A tryptophan on a strand of the target, a Nudix hydrolase domain-containing protein from Streptomyces, lay beneath CDR-H2 of the starting antibody Fv. All structures and outcomes were computed by prediction, with nothing measured in a laboratory.

Target: MVVCHDRQGRILVHRRAEQVPRFPGHYEVGVGGALGVGESYEQAASRELDEELGVSAAVRFRFKFLNRSGLSPHWLGVCDAVVPRAGMPNSNEVAWHGWLSESDLPRILREWTFTPDSPEILDRYFARRADGTSAQ

Starting design: VH: QVQLQESGPGLVKPSETLSLTCTVSGGSISEYEWSWVRQPPGKGLEWIGYIFIGESTKYNPSLKSRLTISVDMSKSQFSLTLSSATAADTAVYYCARRDARTLRGAFDYWGQGTLVTVSS VL: DIVMTQSPLSLPVTPGEPASISCRSSQSVQNGLGKNLLAWYLQKPGQSPQLLIYLASNRASGVPDRFSGSGSGTDFTLKISRVEAEDVGVYYCMQSYSLTFTFGQGTRLEIK

The two are predicted to dock like this:
């Protein structure tokens, strides 16, 4: 998954459409998808940026972890990127998107209905960024 | 208590732009979905579109080419413009709030409504 | 767009008697979590609509318990266990499953 920042440091958040099979109507940070056969996390992140936002940007791998908060345990790679503000063009899967201030995100994560893994992903992301640690 | 109130001209000439404003009082305008809904006299309700945080908008496809919804955070107002008005646009126009932060999906607060007549 | 069809369109009721209003959607409005994105509104004479029921069966704050909603998928029902004079008006169902919200055509409830 990719944590997307605009040039002002705001973070992309979107709401899943009601028609999607998993977590309909739930909010998520950034963009994400399944890792392809033979893909690195950076390659998948670049592909997701192109598919979801129609942009090309430098991606940075930050970390991976075993995510147990979803339907089944799986390895999740977390990247970030600075991108121009873009719309999410696939409205069949995205009901809404917005660029939100990082200072508001802890409150928004508590008050809005996010996917179950979103709080853990962002806690790990901000903790590692604050410590200056990078890809492990 | 959140209150919504529509304002704008009650009469619009054909081919001109219909413009309305909704003023929100008694609550925050941020973090809610703000919709316009209209009702032609003696007829049912039609959802027009909404605006949400970050000026993200969704419009009814039947109106999309003529429609703009915008927000003024400093005035706690959101607005509707509908260009190239016709007699078919004659309706009572309501503003309405939806709490998009949760999974409820319904309009919990409505304005009083304002009649807009499109005629020569 | 998802078409919402209400029946009956006109419902005369004797006070104290029950009432039942049907709403059918042209496709399922139930999401993958089993939530039915269906709401009911009452528009009393001369007033704006007010929310009665959300997610098919949940009463909004301040709505009397004589109002109940049920149904799933494509078929939904609003029931009033004992109609009172203040319940007169037009009842609308609405779906928010799709990105284009649509209403039923309305059911006018009147006192005989």
């Amino acid at each position: 998954m990719v944590v997307c920042h605009d040039r002002q440091g705001r973070i992309l958040v979107h709401r899943r459409a009601e028609q999607v099979p998993r977590f309909p109507g739930h909010y998520e940070v950034g963009v994400g998808g399944a890792l392809g056969v033979g893909e690195s996390y950076e390659q998948a992140a670049s592909r997701e940026l192109d598919e979801e936002l129609g942009v090309s940007a430098a991606v940075r791998f930050r970390f991976k972890f075993l995510n147990r908060s979803g339907l089944s345990p799986h390895w999740l790679g977390v990247c970030d990127a600075v991108v121009p503000r873009a719309g999410m063009p696939n409205s069949n899967e995205v009901a809404w998107h917005g660029w939100l201030s990082e200072s508001d995100l802890p409150r928004i994560l508590r008050e809005w209905t996010f996917t179950p893994d979103s709080p853990e992903i962002l806690d790990r992301y901000f903790a590692r960024r604050a410590d200056g640690t990078s890809a492990q | 208590q959140v209150q919504l109130q529509e304002s704008g001209p009650g009469l619009v000439k054909p081919s001109e732009t219909l413009s309305l404003t909704c003023t929100v009082s008694g609550g925050s305008i941020s973090e809610y979905e703000w919709s316009w809904v209209r009702q032609p006299p003696g007829k049912g309700l039609e959802w027009i579109g909404y605006i949400f945080i970050g000026e993200s908008t969704k419009y009814n496809p039947s109106l999309k080419s003529r429609l703009t919804i915008s927000v003024d955070m400093s005035k706690s107002q959101f607005s509707l413009t509908l260009s190239s008005a016709t007699a078919a646009d004659t309706a009572v126009y309501y503003c309405a709030r939806r709490d998009a932060r949760t999974l409820r999906g319904a309009f919990d607060y409505w304005g009083q409504g304002t009649l807009v007549t499109v005629s020569s | 767009d998802i078409v919402m069809t209400q029946s009956p369109l006109s419902l005369p009721v004797t006070p104290g008697e029950p009432a039942s209003i049907s709403c059918r959607s042209s496709q399922s409005v139930q999401n993958g979590l089993g939530k039915n994105l269906l709401a009911w509104y009452l528009q009393k004479p001369g007033q704006s609509p007010q929310l009665l029921i959300y997610l098919a069966s949940n009463r909004a704050s301040g709505v009397p318990d004589r109002f109940s909603g049920s149904g799933s998928g494509t078929d939904f029902t609003l029931k009033i266990s004992r109609v009172e004079a203040e319940d007169v008006g037009v009842y609308y169902c609405m779906q928010s499953y799709s990105l284009t919200f649509t209403f039923g055509q309305g059911t006018r409830l009147e006192i005989k």

Numbering runs sequentially along each chain, and residues without a VH or VL label belong to the target. The starting Fv served as the initial working design.

The first design combined F to M at VH position 52 with N to R at VL position 31. The phenylalanine had rested against Y27, W96 and W112, while the asparagine hydrogen-bonded to E18 and touched P24. This variant was judged likely to bind far less avidly than the working design. No reliable pose emerged, leaving open whether the lost ring or the bulky new cation was responsible.

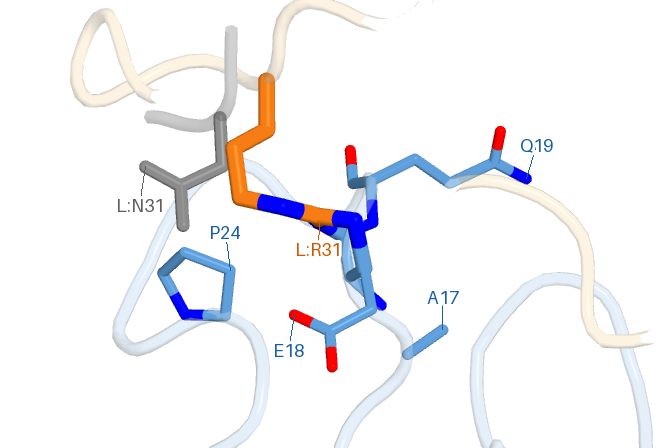
N to R at VL position 31 near E18, Q19 and P24, with the old side chain gray, the new one orange and target residues blue. Each close-up shows one of several predicted models, with close polar atoms joined by dashes; the text follows the consensus of the predictions, so the two can differ.

The next edits were G to D at VL position 32, which had grazed E18, P21 and P24, and Y to D at VL position 97, which had lain against E18 and Q19 with a backbone hydrogen bond to Q19. Once they were introduced, the predicted interaction weakened sharply. The complex could not be modelled with confidence, but acids near E18 would plausibly be repelled.

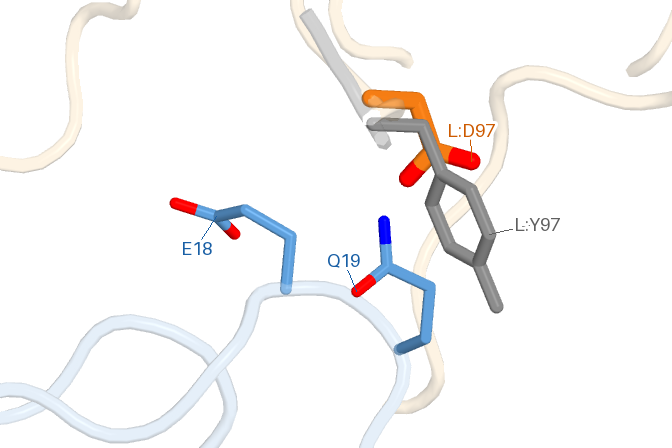
Y to D at VL position 97, beside E18 and Q19.

The same VL residues were then changed differently, G to M at position 32 and Y to Q at position 97. Following these edits, the target was expected to be bound far worse, again without a dependable pose. Neither replacement was charged, so loss of the tyrosine ring, common to both designs, or crowding at position 32 offered a broader explanation.

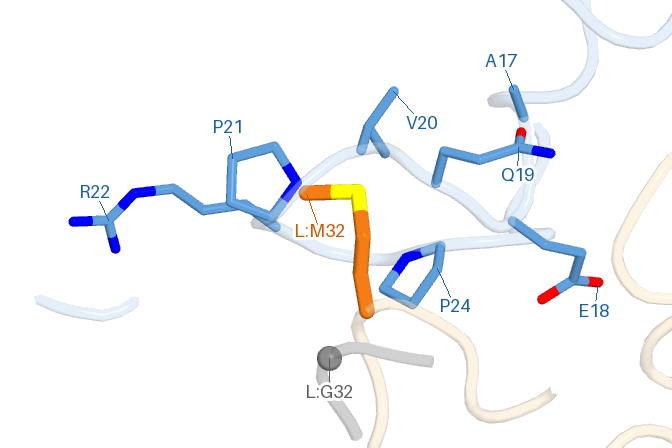
G to M at VL position 32, overlaid on the earlier pose near E18, P21 and P24.

Another design paired A to D at VH position 100, whose backbone had hydrogen-bonded to Y27, with N to D at VL position 31, the partner of E18 and P24. Bearing these substitutions, the binder was predicted to bind much less strongly. Its placement was uncertain, although turning a hydrogen-bond donor beside E18 into an acid may have contributed.

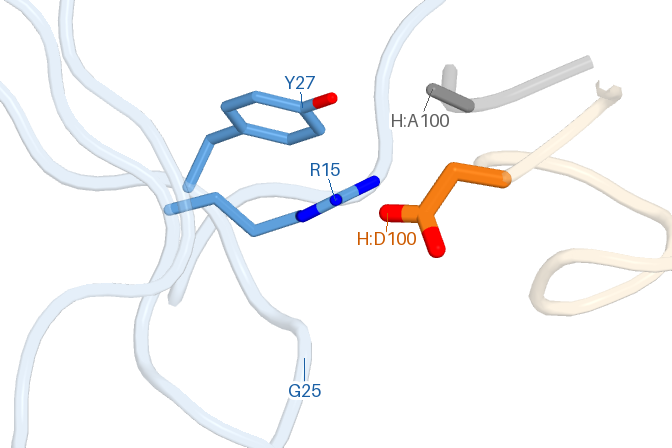
A to D at VH position 100, overlaid on the earlier pose near R15, G25 and Y27.

R to K at VH position 101 came with G to A at VL position 32. The arginine had leaned on W112 and hydrogen-bonded through its backbone to T113, and the glycine had only skirted the P21 loop. Set against the working design, predicted binding was about the same, and neither edit was kept. The lysine met Y27 and W112, and the alanine met P21 and P24, perhaps offsetting lost backbone hydrogen bonds to T113, Y27 and Q19.

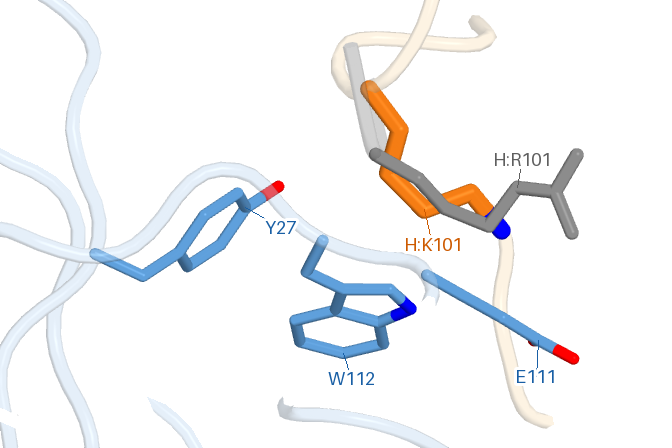
R to K at VH position 101, near Y27, E111 and W112.

In CDR-H2, F to N at VH position 52 was joined by I to M at VH position 53. Both original residues had touched W96 and W112, with the phenylalanine also reaching Y27 and the isoleucine L100. The variant appeared likely to bind about as well as the working design, which was retained. The asparagine hydrogen-bonded to W96, and the methionine covered W96 and L100. A ring at position 52 thus seemed dispensable in this pairing.

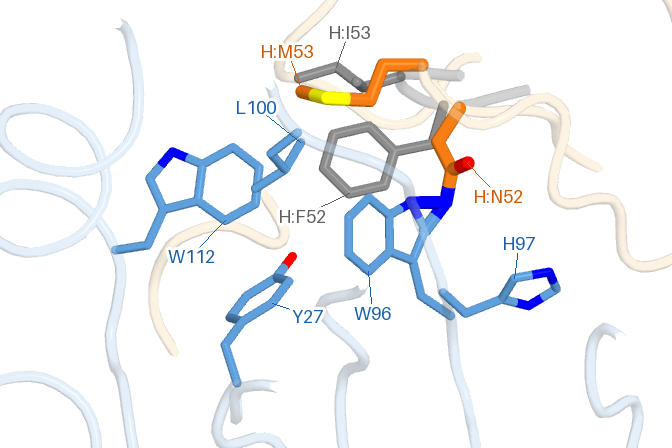
F to N at VH position 52 and I to M at VH position 53, near Y27, W96, L100 and W112.

I to Y at VH position 53 was tested with K to N at VH position 58. The isoleucine had sat among W96, L100 and W112, while the lysine merely brushed S91, V94 and A95. With these edits, the predicted interaction strengthened, and this became the working design. The tyrosine lay against L100, I108 and W112 and hydrogen-bonded to D104, suggesting that a ring with a polar tip suited this hydrophobic patch and its acidic edge. VH N58 hydrogen-bonded to N90, VH Y50 did so to R15, and VH E55 formed salt bridges with R10 and R85. Neither edit could be credited alone.

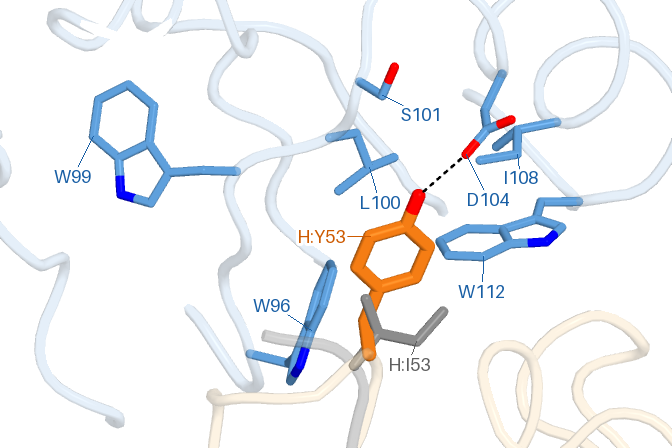
I to Y at VH position 53, among W96, L100, D104, I108 and W112.

The following design combined F to S at VH position 52 with Y to I at VH position 53, replacing the rings that together covered Y27, W96, L100, I108 and W112. The target was then predicted to be bound far worse. The serine hydrogen-bonded to W96 and the isoleucine regained its earlier packing, but the links to D104, R10 and R85 disappeared, as did that from VH Y50 to R15. Shrinking both residues probably left the patch poorly filled.

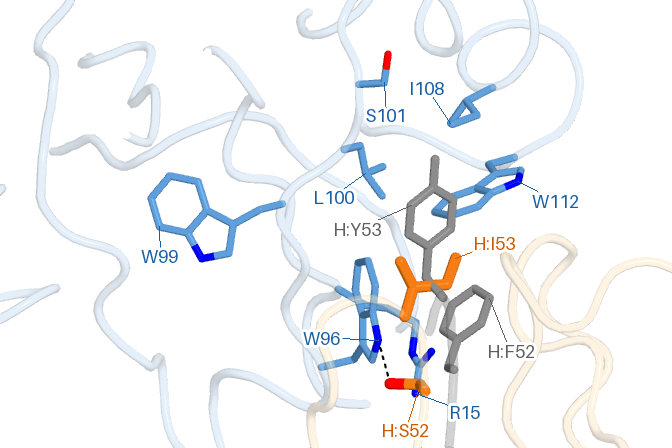
F to S at VH position 52 and Y to I at VH position 53, near W96, L100, I108 and W112.

In VL, G to S at position 32 accompanied L to G at position 99. The glycine had scarcely reached the P21 loop, and the leucine had rested on N90, S91 and A95. Carrying these substitutions, the binder was predicted to bind more strongly, and both entered the working design. The serine touched P21 and hydrogen-bonded to the backbone of V20 and P21, as a small hydroxyl side chain readily can beside an exposed loop. Position 99 lost steady contact, while VH Y53 gained a hydrogen bond to the S101 backbone. The serine was a plausible but unproven source of the gain.

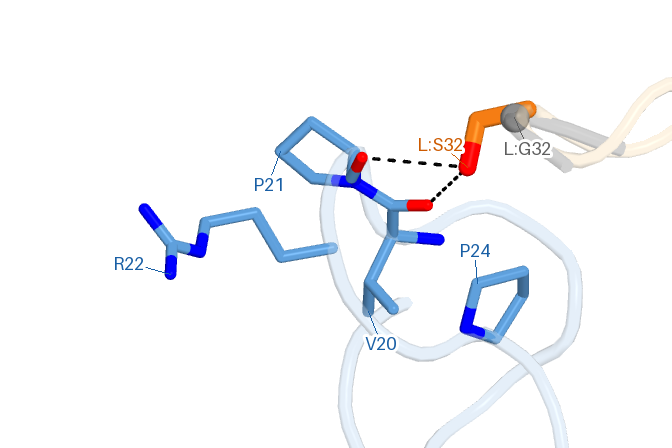
G to S at VL position 32, beside V20, P21, R22 and P24.

N to Y at VH position 58 was combined with L to R at VH position 103. The asparagine had hydrogen-bonded to N90, and the leucine had lain on G25, H26 and T113. Compared with the working design, predicted binding was inferior. Yet the tyrosine packed against N90, A95 and W96 and hydrogen-bonded to H97, while the arginine formed a salt bridge with E18. VH Y53 lost its bond to S101, but the contacts did not clearly explain the decline.

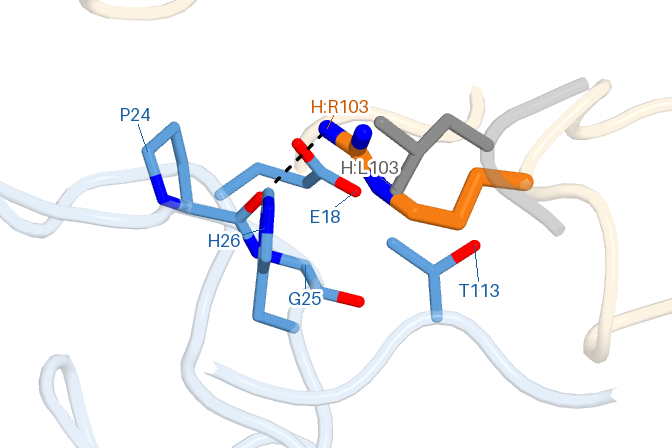
L to R at VH position 103, near E18, P24, G25 and T113.

Next came R to N at VH position 101 and L to F at VL position 37. The arginine by then paired with E111 besides contacting W112 and T113, and the leucine touched E18. This variant was judged likely to bind far less avidly. The phenylalanine still met E18 and the asparagine hydrogen-bonded to W112, but position 101 no longer engaged E111 or T113, and VH A100 lost its bond to Y27. Since lysine had been tolerated, a long cationic side chain may have mattered.

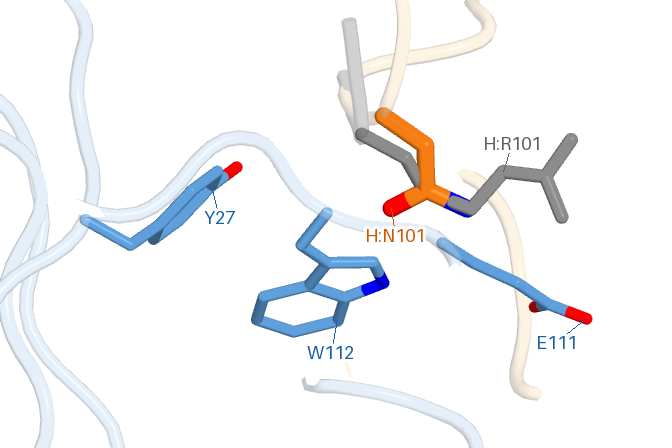
R to N at VH position 101, near Y27, E111 and W112.

E to D at VH position 33 shortened the salt-bridge partner of R15, and T to S at VH position 102 trimmed a residue in marginal contact with T113. Once both were introduced, the modelled interaction weakened greatly. The aspartate preserved the bridge, the serine had no stable contact, and VH Y53 lost S101 and I108. A shorter acid may have shifted the binder, though these changes hardly accounted for so large a drop.

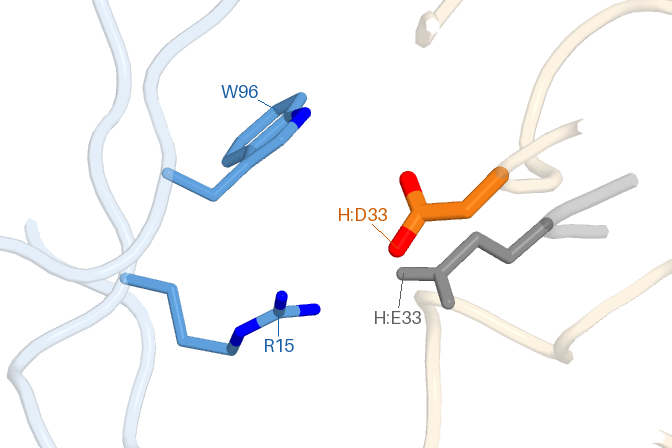
E to D at VH position 33, near R15 and W96.

S to D at VH position 56 was made alongside R to G at VH position 101. The serine had touched W96 and hydrogen-bonded to the H97 backbone, while the arginine engaged E111, W112 and T113. Following these edits, the target was expected to be bound much worse, and no trustworthy pose was obtained. The result fitted a need for a long cation at position 101, although placing an acid against W96 could also have been costly.

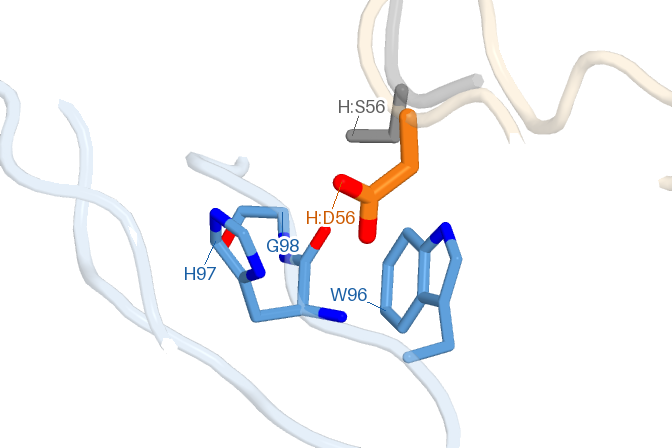
S to D at VH position 56, overlaid on the earlier pose near W96, H97 and G98.

A further design replaced serines in both chains: S to G at VH position 56, beside W96 and H97, and S to N at VL position 32, bonded to the V20 and P21 backbone. Bearing these substitutions, the binder was predicted to bind less strongly. The glycine made only faint contact, the asparagine held P21 but not V20, and hydrogen bonds to S101 and N90 were lost elsewhere. Either hydroxyl may have helped to seat its loop.

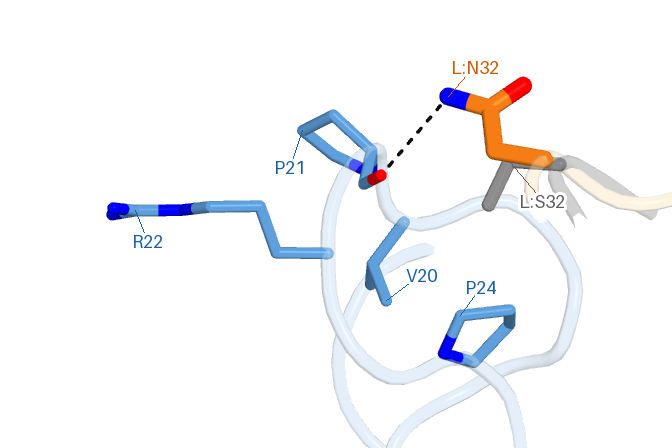
S to N at VL position 32, beside V20, P21, R22 and P24.

E to D at VH position 31 was paired with A to G at VH position 106. The glutamate had formed a salt bridge with R107 and a hydrogen bond with W112 but lay near the like charges of D104 and E111, whereas the alanine had no steady contact. Against the working design, predicted binding was superior, and both edits were kept. The aspartate retained R107 and remained near E111 but no longer approached D104, which probably eased repulsion. VH Y53 also gained contact with W96. The glycine stayed off the target, though an indirect effect on CDR-H3 remained possible.

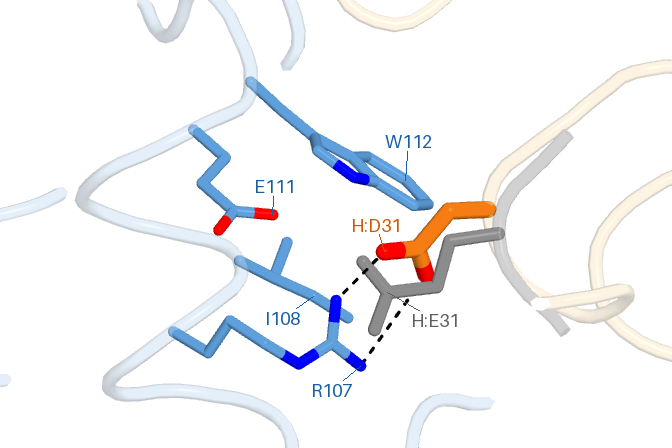
E to D at VH position 31, near R107, I108, E111 and W112.

The best design overall carried VH D31, Y53, N58 and G106 with VL S32 and G99. It had a confidently modelled interface and was predicted to bind far better than the starting Fv.

Final design: VH: QVQLQESGPGLVKPSETLSLTCTVSGGSISDYEWSWVRQPPGKGLEWIGYIFYGESTNYNPSLKSRLTISVDMSKSQFSLTLSSATAADTAVYYCARRDARTLRGGFDYWGQGTLVTVSS VL: DIVMTQSPLSLPVTPGEPASISCRSSQSVQNSLGKNLLAWYLQKPGQSPQLLIYLASNRASGVPDRFSGSGSGTDFTLKISRVEAEDVGVYYCMQSYSGTFTFGQGTRLEIK

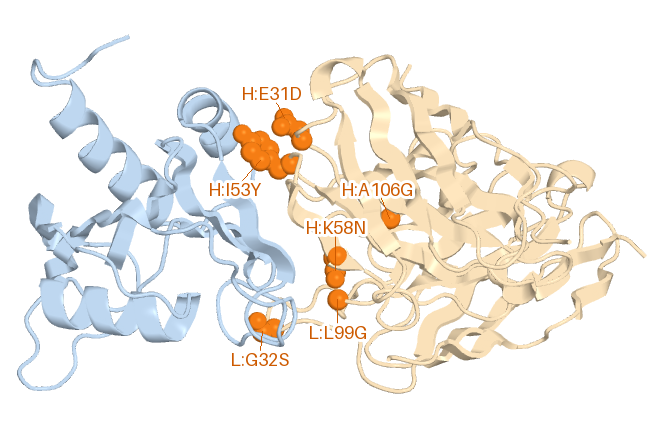
The final complex, with the target pale blue, the binder pale orange and side chains differing from the start as orange spheres.

With the caveat that every edit was tested in a pair, the predictions favored good coverage of W96, L100 and W112 by VH F52 and Y53, with the tyrosine hydroxyl reaching D104. Around this core they favored a short acid at VH position 31 for R107, glutamates at VH positions 33 and 55 for R15, R10 and R85, and a long cation at VH position 101 near E111 and W112. Small, neutral polar residues suited the edges, with VH S56 at H97, VH N58 at N90 and VL S32 at the V20 and P21 backbone, while VL N31 and Y97 held the E18 loop. The predictions argued against placing acids near E18, replacing VL Y97, shrinking VH positions 52 and 53 together, shortening VH position 101 to a neutral residue, or enlarging VH positions 58 and 103 together merely to add contacts.